Student: We have a nanobody aimed at archaeal ribonuclease P protein component 4.

The target sequence is: MVKVSIKTARQQTAKSRIKTLFEEAEKRQQYAKRYITLARKIAQKNNVRIPLELRRRFCKNCNAYLIPGKNCRIRTYKQKVIIRCLECHTIKRIPVKKR

The starting nanobody is: QVQLQESGGGLVQAGGSLRLSCAASERIDDFYAMGWFRQGPGKEREFAAAIDWILYMTYYADSVKGRFTISRDNDKNTVYLQMNSLKPDDTAVYYCAASRDYGWDRYGRADYYDYWGQGTQVTVSS

Predicted structure:
């Protein structure tokens, strides 16, 4: 076997653990910050990048798992989607496509 | 002009599976959301599933939750609906839809979507 497997296996395991932690954050919202914090540590330790789909789901400042209508506010304004975390009040702006 | 084209429909026995595809003429990440609706014989068009590109959340009607999975392939400009454990009540014309307006709480509404495909027939027999 070509020696690509040990590092790749660690990274695949890390990616699986990260995915599981995000699933648990959705189910057990009272523990969500702990799960997000751990997921980010696993990613850093194993040199893996959290996929964009998951990176959009948490506040990078306070690790809150974002749930529209509950702990974040999402609005469109001047050709941008504006996401405000209501736990730490950090704002993220995502540009929108012109119509 | 935005064009959506569904494919993958057909006849299948109850308990079977089908995978629907919706190919878009523009990049699918240029929409805020895409979804699937269905219209059974003599019924109003009803929501089945949707996916957004802001938080990448997926949404399902209760009647299909756990059996249907919406997914995307940005490189192919295609959204998929994997339909498992099909039932005769799933018989319908399935429509792909897309929206350029943001509305995280309105993905289940047909009037939220600006662009529609022509539909693909799914028939589930006993």
């Amino acid at each position: 076997m070509v020696k690509v497997s040990i590092k790749t296996a660690r990274q695949q395991t890390a990616k699986s653990r990260i995915k599981t932690l995000f699933e648990e954050a959705e189910k057990r919202q009272q523990y969500a910050k702990r799960y997000i914090t751990l997921a980010r540590k696993i990613a850093q330790k194993n040199n893996v990048r959290i996929p964009l789909e998951l990176r959009r789901r948490f506040c990078k400042n306070c690790n809150a798992y974002l749930i529209p209508g509950k702990n974040c506010r999402i609005r469109t304004y001047k050709q941008k989607v504006i996401i405000r975390c209501l736990e730490c009040h950090t704002i993220k702006r995502i540009p929108v496509k012109k119509r | 002009q935005v064009q959506l084209q569904e494919s993958g429909g057909g006849l299948v026995q109850a308990g079977g599976s089908l995978r629907l595809s919706c190919a878009a003429s523009e990049r699918i990440d240029d929409f805020y959301a895409m979804g699937w609706f269905r219209q059974g014989p003599g019924k109003e068009r009803e929501f089945a599933a949707a996916i957004d590109w802001i938080l990448y959340m997926t949404y399902y009607a209760d009647s299909v939750k756990g059996r249907f999975t919406i997914s995307r392939d940005n490189d192919k400009n295609t959204v998929y609906l994997q339909m498992n454990s099909l039932k005769p009540d799933d018989t319908a014309v399935y429509y792909c839809a897309a929206s350029r307006d943001y509305g995280w709480d309105r993905y289940g509404r047909a009037d939220y979507y600006d662009y529609w495909g022509q539909g693909t027939q799914v028939t589930v027999s006993s």

Where do they meet?

Tutor: Numbering runs sequentially along each chain, without an antibody scheme. The nanobody's CDR2 lies against the target's helical Leu52, Glu53, Arg56 and Arg57, reaching toward Ile74 and Val81 on its strands. CDR3 covers the target's Pro68, Gly69, Ile74 and Thr76, while CDR1 meets its tail around Val96 and Lys97. All structures and outcomes here are computed, so experiments might show something different. Each round swaps nanobody residues in the running best, initially the starting design.

Student: What happens with Tyr56 to Glu and Trp104 to Phe?

Tutor: The pair is predicted to be strongly deleterious. Tyr56 packs against the target's Leu52, Glu53 and Arg56, and Trp104 against its Pro68 and Gly69. The variant has no reliable pose, but a carboxylate beside the target's Glu53 is a plausible liability.

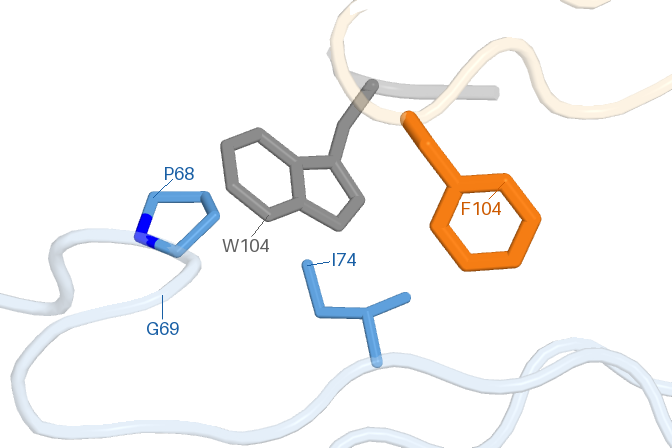
Trp104 to Phe, overlaid on the earlier pose near target Pro68, Gly69 and Ile74, with the old side chain gray, the new one orange and the target's residues blue. The close-ups each come from a single predicted structure, whose polar contacts are dashed; some don't hold up in repeat predictions, and the text doesn't count them.

Student: And Tyr56 to Phe with Tyr102 to Phe?

Tutor: That is predicted to be neutral, so the running best stays. Phe56 keeps the same partners, and Phe102, like the tyrosine, rests on target Ile74 and Thr76. Both hydroxyls appear dispensable.

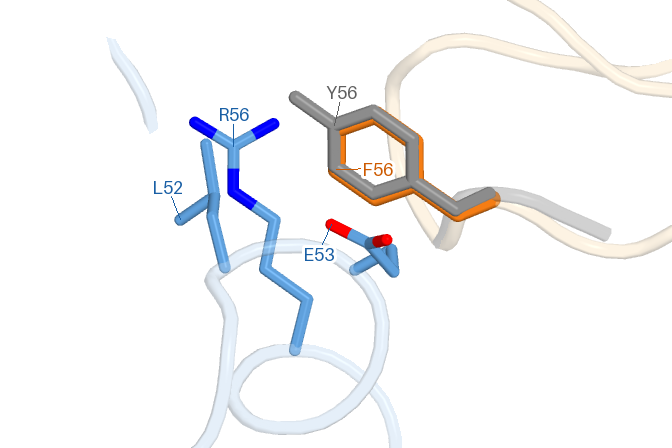
Tyr56 to Phe beside target Leu52, Glu53 and Arg56.

Student: How about Tyr56 to Gln, Arg100 to Asp and Asp101 to Ala?

Tutor: This variant is far less likely to bind, by the model, and its placement is uncertain. Arg100 only grazes target Arg99, but the other swaps remove an aromatic ring and Asp101's salt bridge to that arginine. Either loss could matter.

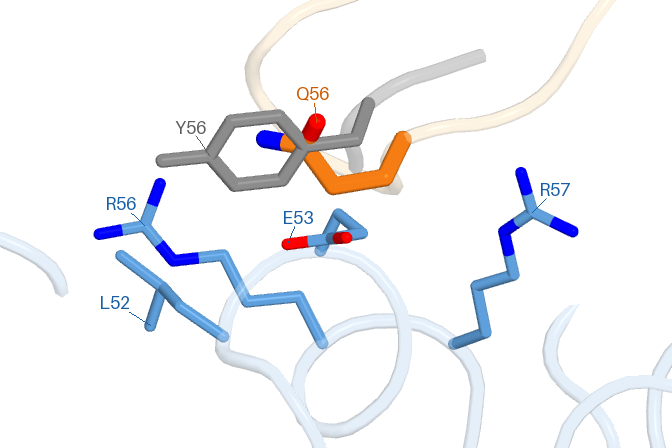
Tyr56 to Gln near target Leu52, Glu53, Arg56 and Arg57.

Student: What about Tyr56 to His and Trp104 to Ile?

Tutor: They are predicted to destabilize the complex, and no dependable pose emerges. Histidine offers the target's helix a smaller, more polar ring, and isoleucine lacks a flat face for its Pro68 and Gly69.

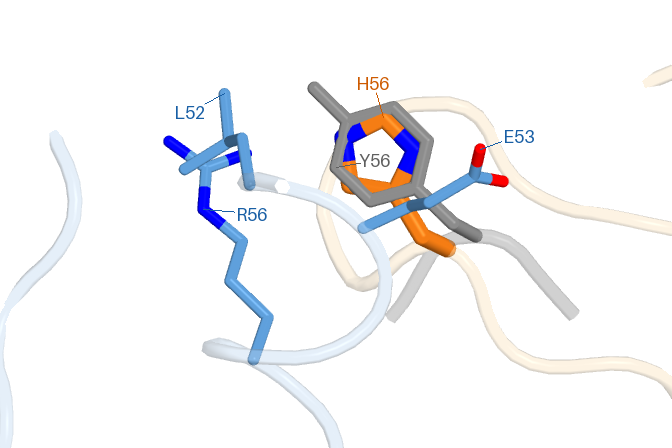
Tyr56 to His beside target Leu52, Glu53 and Arg56.

Student: Suppose we swap Leu55 to Arg and Arg100 to Lys?

Tutor: The prediction is strongly deleterious. Leu55 nestles among target Arg56, Pro68 and Ile74, where a positive charge would probably be unwelcome. Lys100 seems the milder swap, though without a trustworthy pose that remains inference.

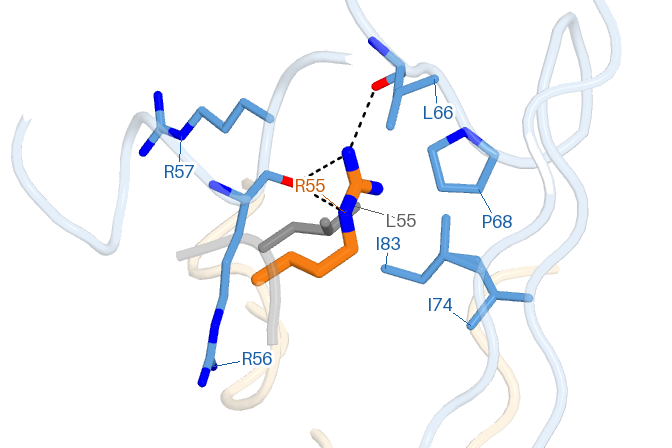
Leu55 to Arg among target Arg56, Arg57, Pro68 and Ile74.

Student: What do Tyr32 to Phe, Tyr56 to Leu and Tyr102 to Ile do?

Tutor: They are predicted to destabilize the complex greatly, leaving its arrangement unclear. Tyr32 touches target Val96, and phenylalanine retains its ring. Positions 56 and 102 lose theirs, so hydrophobicity alone may not suffice there.

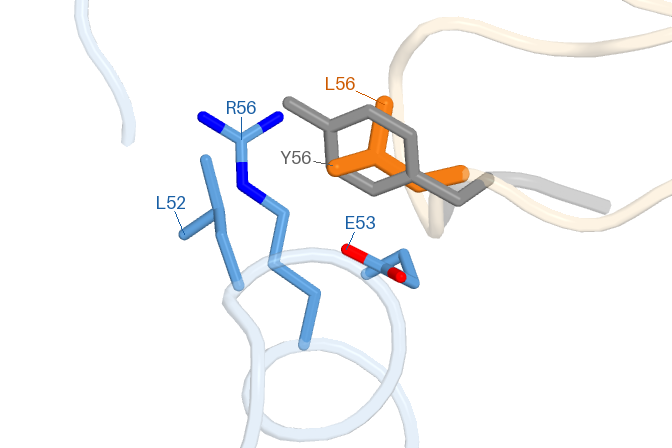
Tyr56 to Leu beside target Leu52, Glu53 and Arg56.

Student: And Leu55 to Tyr with Asp101 to Tyr?

Tutor: Binding becomes much less likely, by the model, which cannot settle on a pose. Tyrosine may be too bulky for leucine's niche by target Pro68 and Ile74, and Tyr101 cannot make the salt bridge to target Arg99.

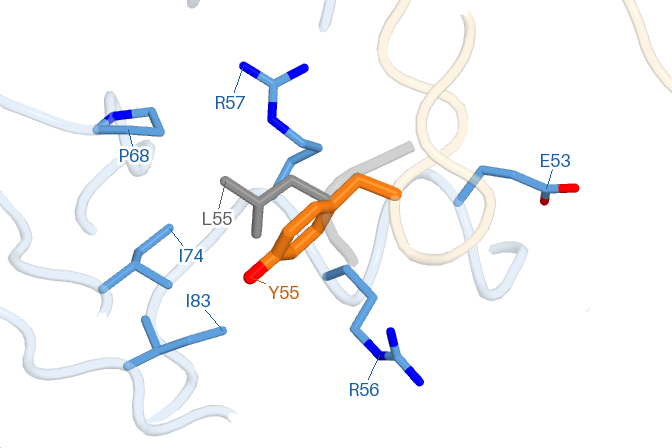
Leu55 to Tyr, overlaid on the earlier pose near target Arg56, Pro68 and Ile74.

Student: What if Tyr56 to Phe comes with Trp104 to Asp?

Tutor: That is predicted to be highly deleterious, with no credible pose. Phe56 is tolerated in the second round, so suspicion falls on Asp104, a small charged group replacing the broad ring over target Pro68 and Gly69.

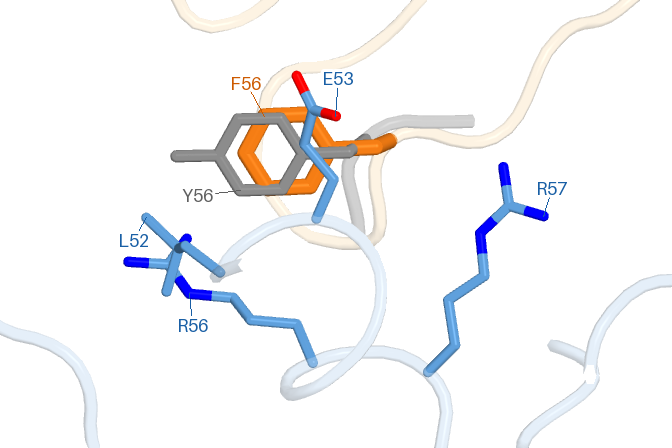
Tyr56 to Phe near target Leu52, Glu53, Arg56 and Arg57.

Student: How do Leu55 to Tyr and Tyr56 to Gln fare?

Tutor: The model predicts severe destabilization and gives no firm placement. Both original residues pack against target Arg56, so neighbouring supports change together. Each swap also appears in an earlier unfavorable combination, but neither is isolated.

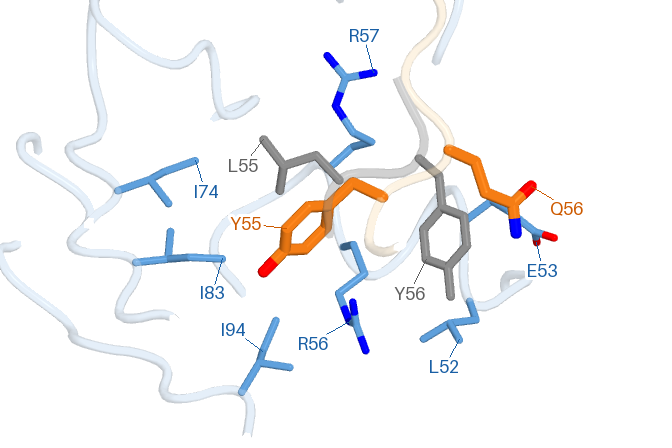
Leu55 to Tyr and Tyr56 to Gln, overlaid on the earlier pose near target Leu52, Glu53, Arg56 and Ile74.

Student: What about Trp104 to Tyr and Ala110 to Glu?

Tutor: The predicted effect is neutral, and the starting design remains the running best. Tyr104 covers target Pro68 and Gly69 as tryptophan does, suggesting another aromatic ring can serve. Neither residue at 110 makes lasting contact with the target.

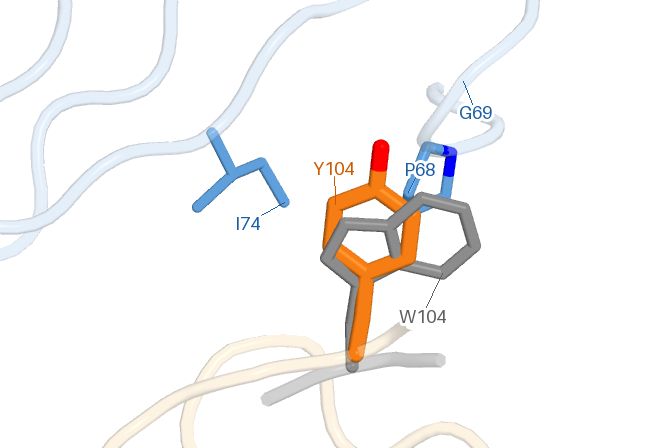
Trp104 to Tyr near target Pro68, Gly69 and Ile74.

Student: And Ile54 to Glu with Asp101 to Gln?

Tutor: This design is much less likely to bind, by the model, and lacks a convincing pose. Ile54 packs on target Val81 and makes a backbone hydrogen bond to target Arg56. Glutamate would bring charge to that greasy surface, while Gln101 gives up the salt bridge.

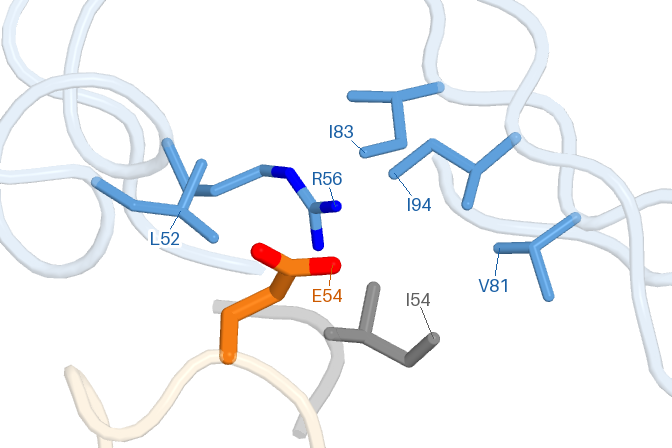
Ile54 to Glu, overlaid on the earlier pose near target Arg56, Val81 and Ile83.

Student: What comes of Glu26 to Trp and Asp30 to Ser?

Tutor: They are predicted to be beneficial, giving a new running best. Glu26 has no stable partner, whereas Trp26 packs on target Arg99, and indole rings generally suit arginine. Ser30 trades a salt bridge with target Lys97 for packing on Arg99, which the nanobody's Arg27 also reaches. The nanobody's Asp29 now packs and pairs with Lys97, perhaps making up for the lost bridge.

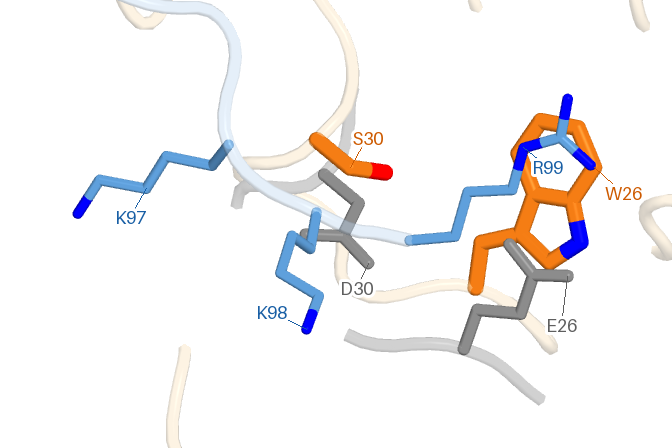
Asp30 to Ser and Glu26 to Trp beside target Lys97, Lys98 and Arg99.

Student: From there, what about Asp29 to Tyr and Ser30 to Ala?

Tutor: That pair is predicted to destabilize the complex. Tyr29 still packs on target Lys97 but cannot form the salt bridge. Ala30 only brushes target Arg99, and the nanobody's Arg27 loses it. New CDR2 contacts with target Ile74 and Arg57 apparently do not compensate.

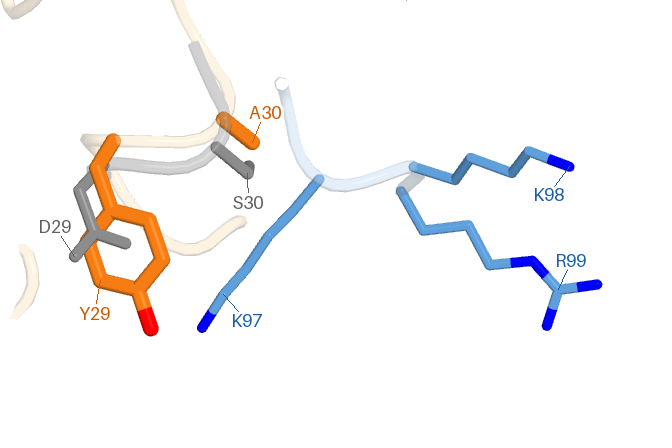
Ser30 to Ala and Asp29 to Tyr beside target Lys97, Lys98 and Arg99.

Student: And Arg27 to Leu with Ile54 to Leu?

Tutor: These are predicted to be strongly deleterious. Leu27 ends a like-charge encounter with target Lys97, yet both it and the nanobody's Trp26 lose target Arg99. Leu54 keeps its backbone bond and target Val81, and adds target Ile94. Losing hold of the tail may be the cost, though leucine's different branching could also matter.

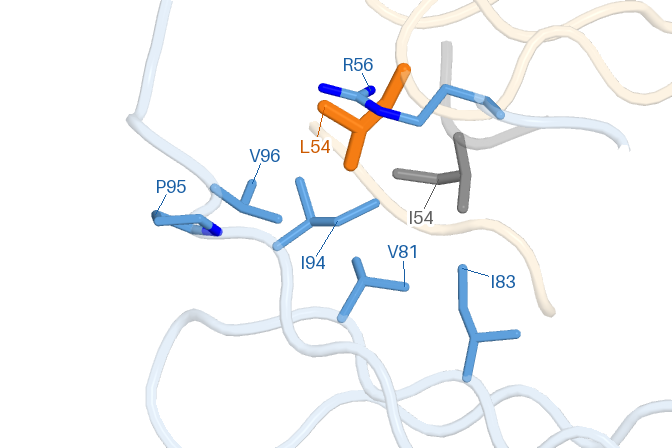
Ile54 to Leu near target Arg56, Val81, Ile83 and Ile94.

Student: What about Tyr32 to Leu and Ile54 to Val?

Tutor: This variant is far more likely to bind, by the model, and becomes the running best. Tyr32 touches target Val81 and Val96 at this stage, and Leu32 keeps only Val81. Val54 retains its contacts and adds target Ile74 and Ile83. The nanobody's Leu55 gains target Leu66 and its Asp101 hydrogen-bonds to target Thr76, although its Arg27 leaves target Arg99. Smaller side chains may let the nanobody settle closer against the strands.

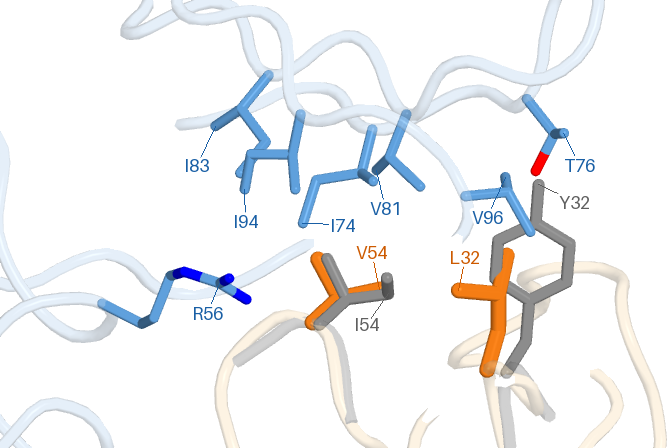
Ile54 to Val and Tyr32 to Leu near target Ile74, Val81, Ile83 and Val96.

Student: Suppose we swap Ser30 to Asp and Leu32 to Tyr?

Tutor: A large destabilization is predicted. Ser30 now packs on target Lys97, while Asp30 hardly reaches it. Tyr32 regains target Val96, but the contacts with target Leu66 and Thr76 disappear, as does the nanobody's Asp29 packing on Lys97. Val54 is still present, so it seems insufficient without Ser30, Leu32 or both.

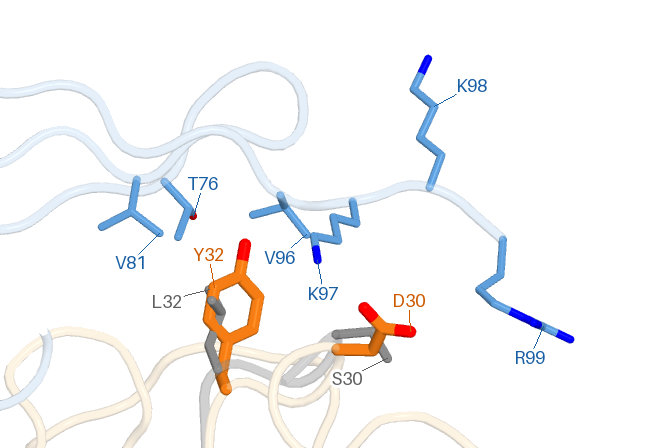
Leu32 to Tyr and Ser30 to Asp near target Val81, Val96, Lys97 and Arg99.

Student: How about Met57 to Tyr, Trp104 to Tyr and Tyr112 to Phe?

Tutor: Together they are predicted to be beneficial, and all carry into the running best. Tyr57 keeps methionine's packing on target Arg57 and Pro68 and adds a hydrogen bond to the backbone of target Leu66. Tyr104 preserves its contacts, and position 112 stays off the interface. The nanobody's Leu32 also gains target Val96, and its Tyr56 a backbone bond to target Arg57. Tyr57 is a plausible contributor, but is never tested alone.

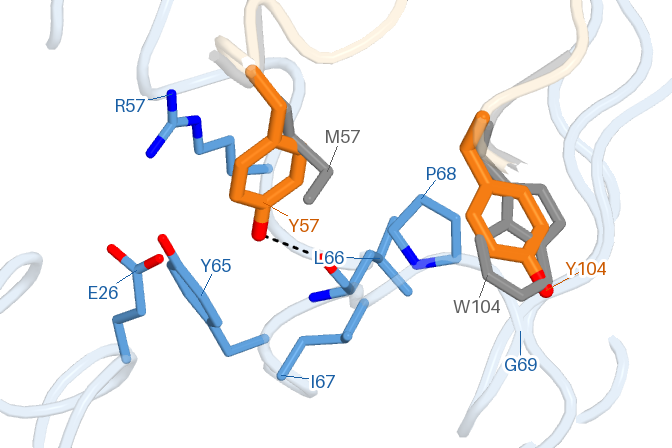
Met57 to Tyr and Trp104 to Tyr near target Arg57, Leu66, Pro68 and Gly69.

Student: And Leu32 to Phe with Tyr104 to Arg?

Tutor: Binding is far less likely, by the model. Phe32 keeps target Val81 and Val96 and adds Lys80, while Arg104 holds target Pro68 but loses Gly69. Renewed bulk at 32, or a flexible cation replacing the ring at 104, could be responsible.

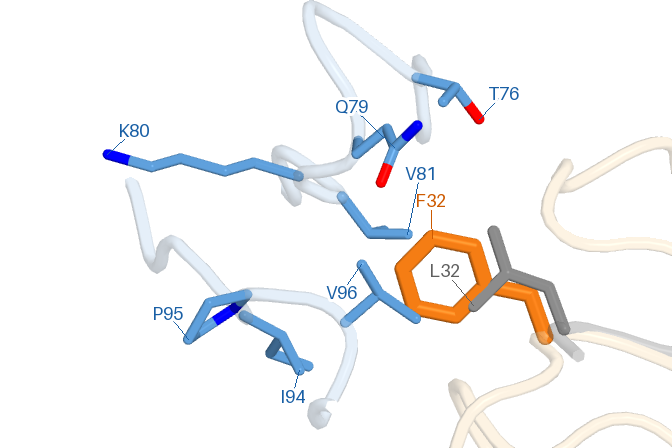
Leu32 to Phe near target Lys80, Val81 and Val96.

Student: What happens with Asp101 to Asn and Tyr102 to Ala?

Tutor: They are predicted to be deleterious. Asn101 packs on target Thr76 without aspartate's hydrogen bond. Ala102 makes a backbone bond there but gives up tyrosine's packing on target Pro68 and Ile74. The nanobody's Tyr104 reaches Ile74 and its Arg100 bonds to the backbone of target Lys97, seemingly without offsetting the losses.

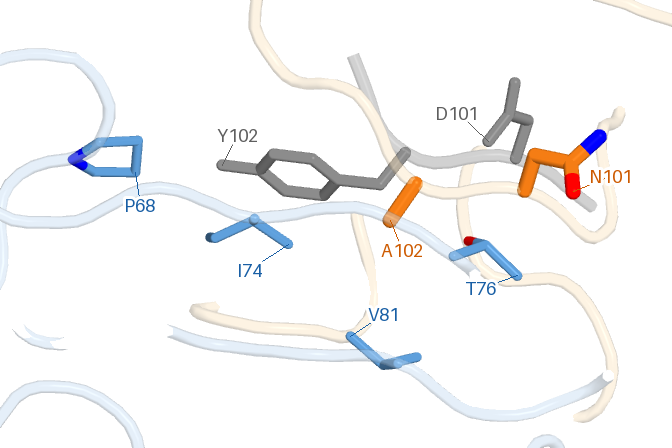
Tyr102 to Ala and Asp101 to Asn near target Pro68, Ile74 and Thr76.

Student: Which design is best overall?

Tutor: The one from the seventeenth round, which is far more likely to bind than the start, by the model, and has a confidently predicted interface. It carries Glu26 to Trp, Asp30 to Ser, Tyr32 to Leu, Ile54 to Val, Met57 to Tyr, Trp104 to Tyr and Tyr112 to Phe.

Its sequence is: QVQLQESGGGLVQAGGSLRLSCAASWRIDSFLAMGWFRQGPGKEREFAAAIDWVLYYTYYADSVKGRFTISRDNDKNTVYLQMNSLKPDDTAVYYCAASRDYGYDRYGRADFYDYWGQGTQVTVSS

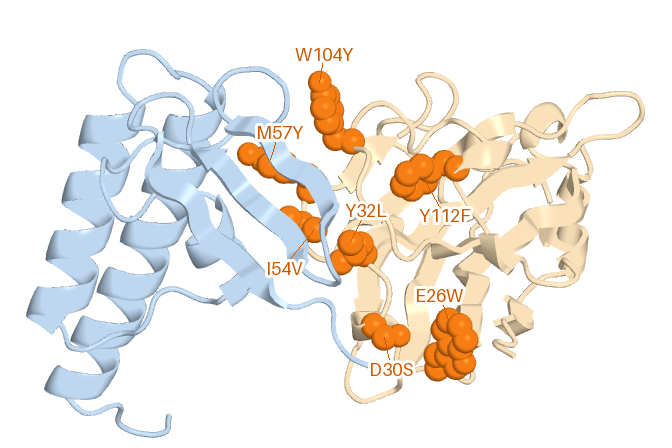
The whole final complex, with the target pale blue, the nanobody pale orange and side chains that differ from the start as orange spheres.

Student: So what does this target want from a binder?

Tutor: The predictions favor a CDR2 that makes backbone hydrogen bonds to target Arg56 and Arg57, with compact Val54 and Leu55 by target Ile74, tyrosine or phenylalanine at 56 on the helix, and Tyr57 reaching target Leu66. Framework Arg72 pairs with target Glu53. In CDR3, they favor aromatic rings at 102 and 104 over target Ile74, Pro68 and Gly69, with Asp101 bonding to target Thr76. In CDR1, they favor Leu32 on target Val81 and Val96, and Trp26, Arg27, Asp29 and Ser30 along the basic tail.

They disfavor charges at nanobody positions 54 to 56 and 104, extra bulk at 32 or 55, and removing the rings at 56, 102 or 104. Since the swaps come in groups, these preferences for individual positions remain inferences.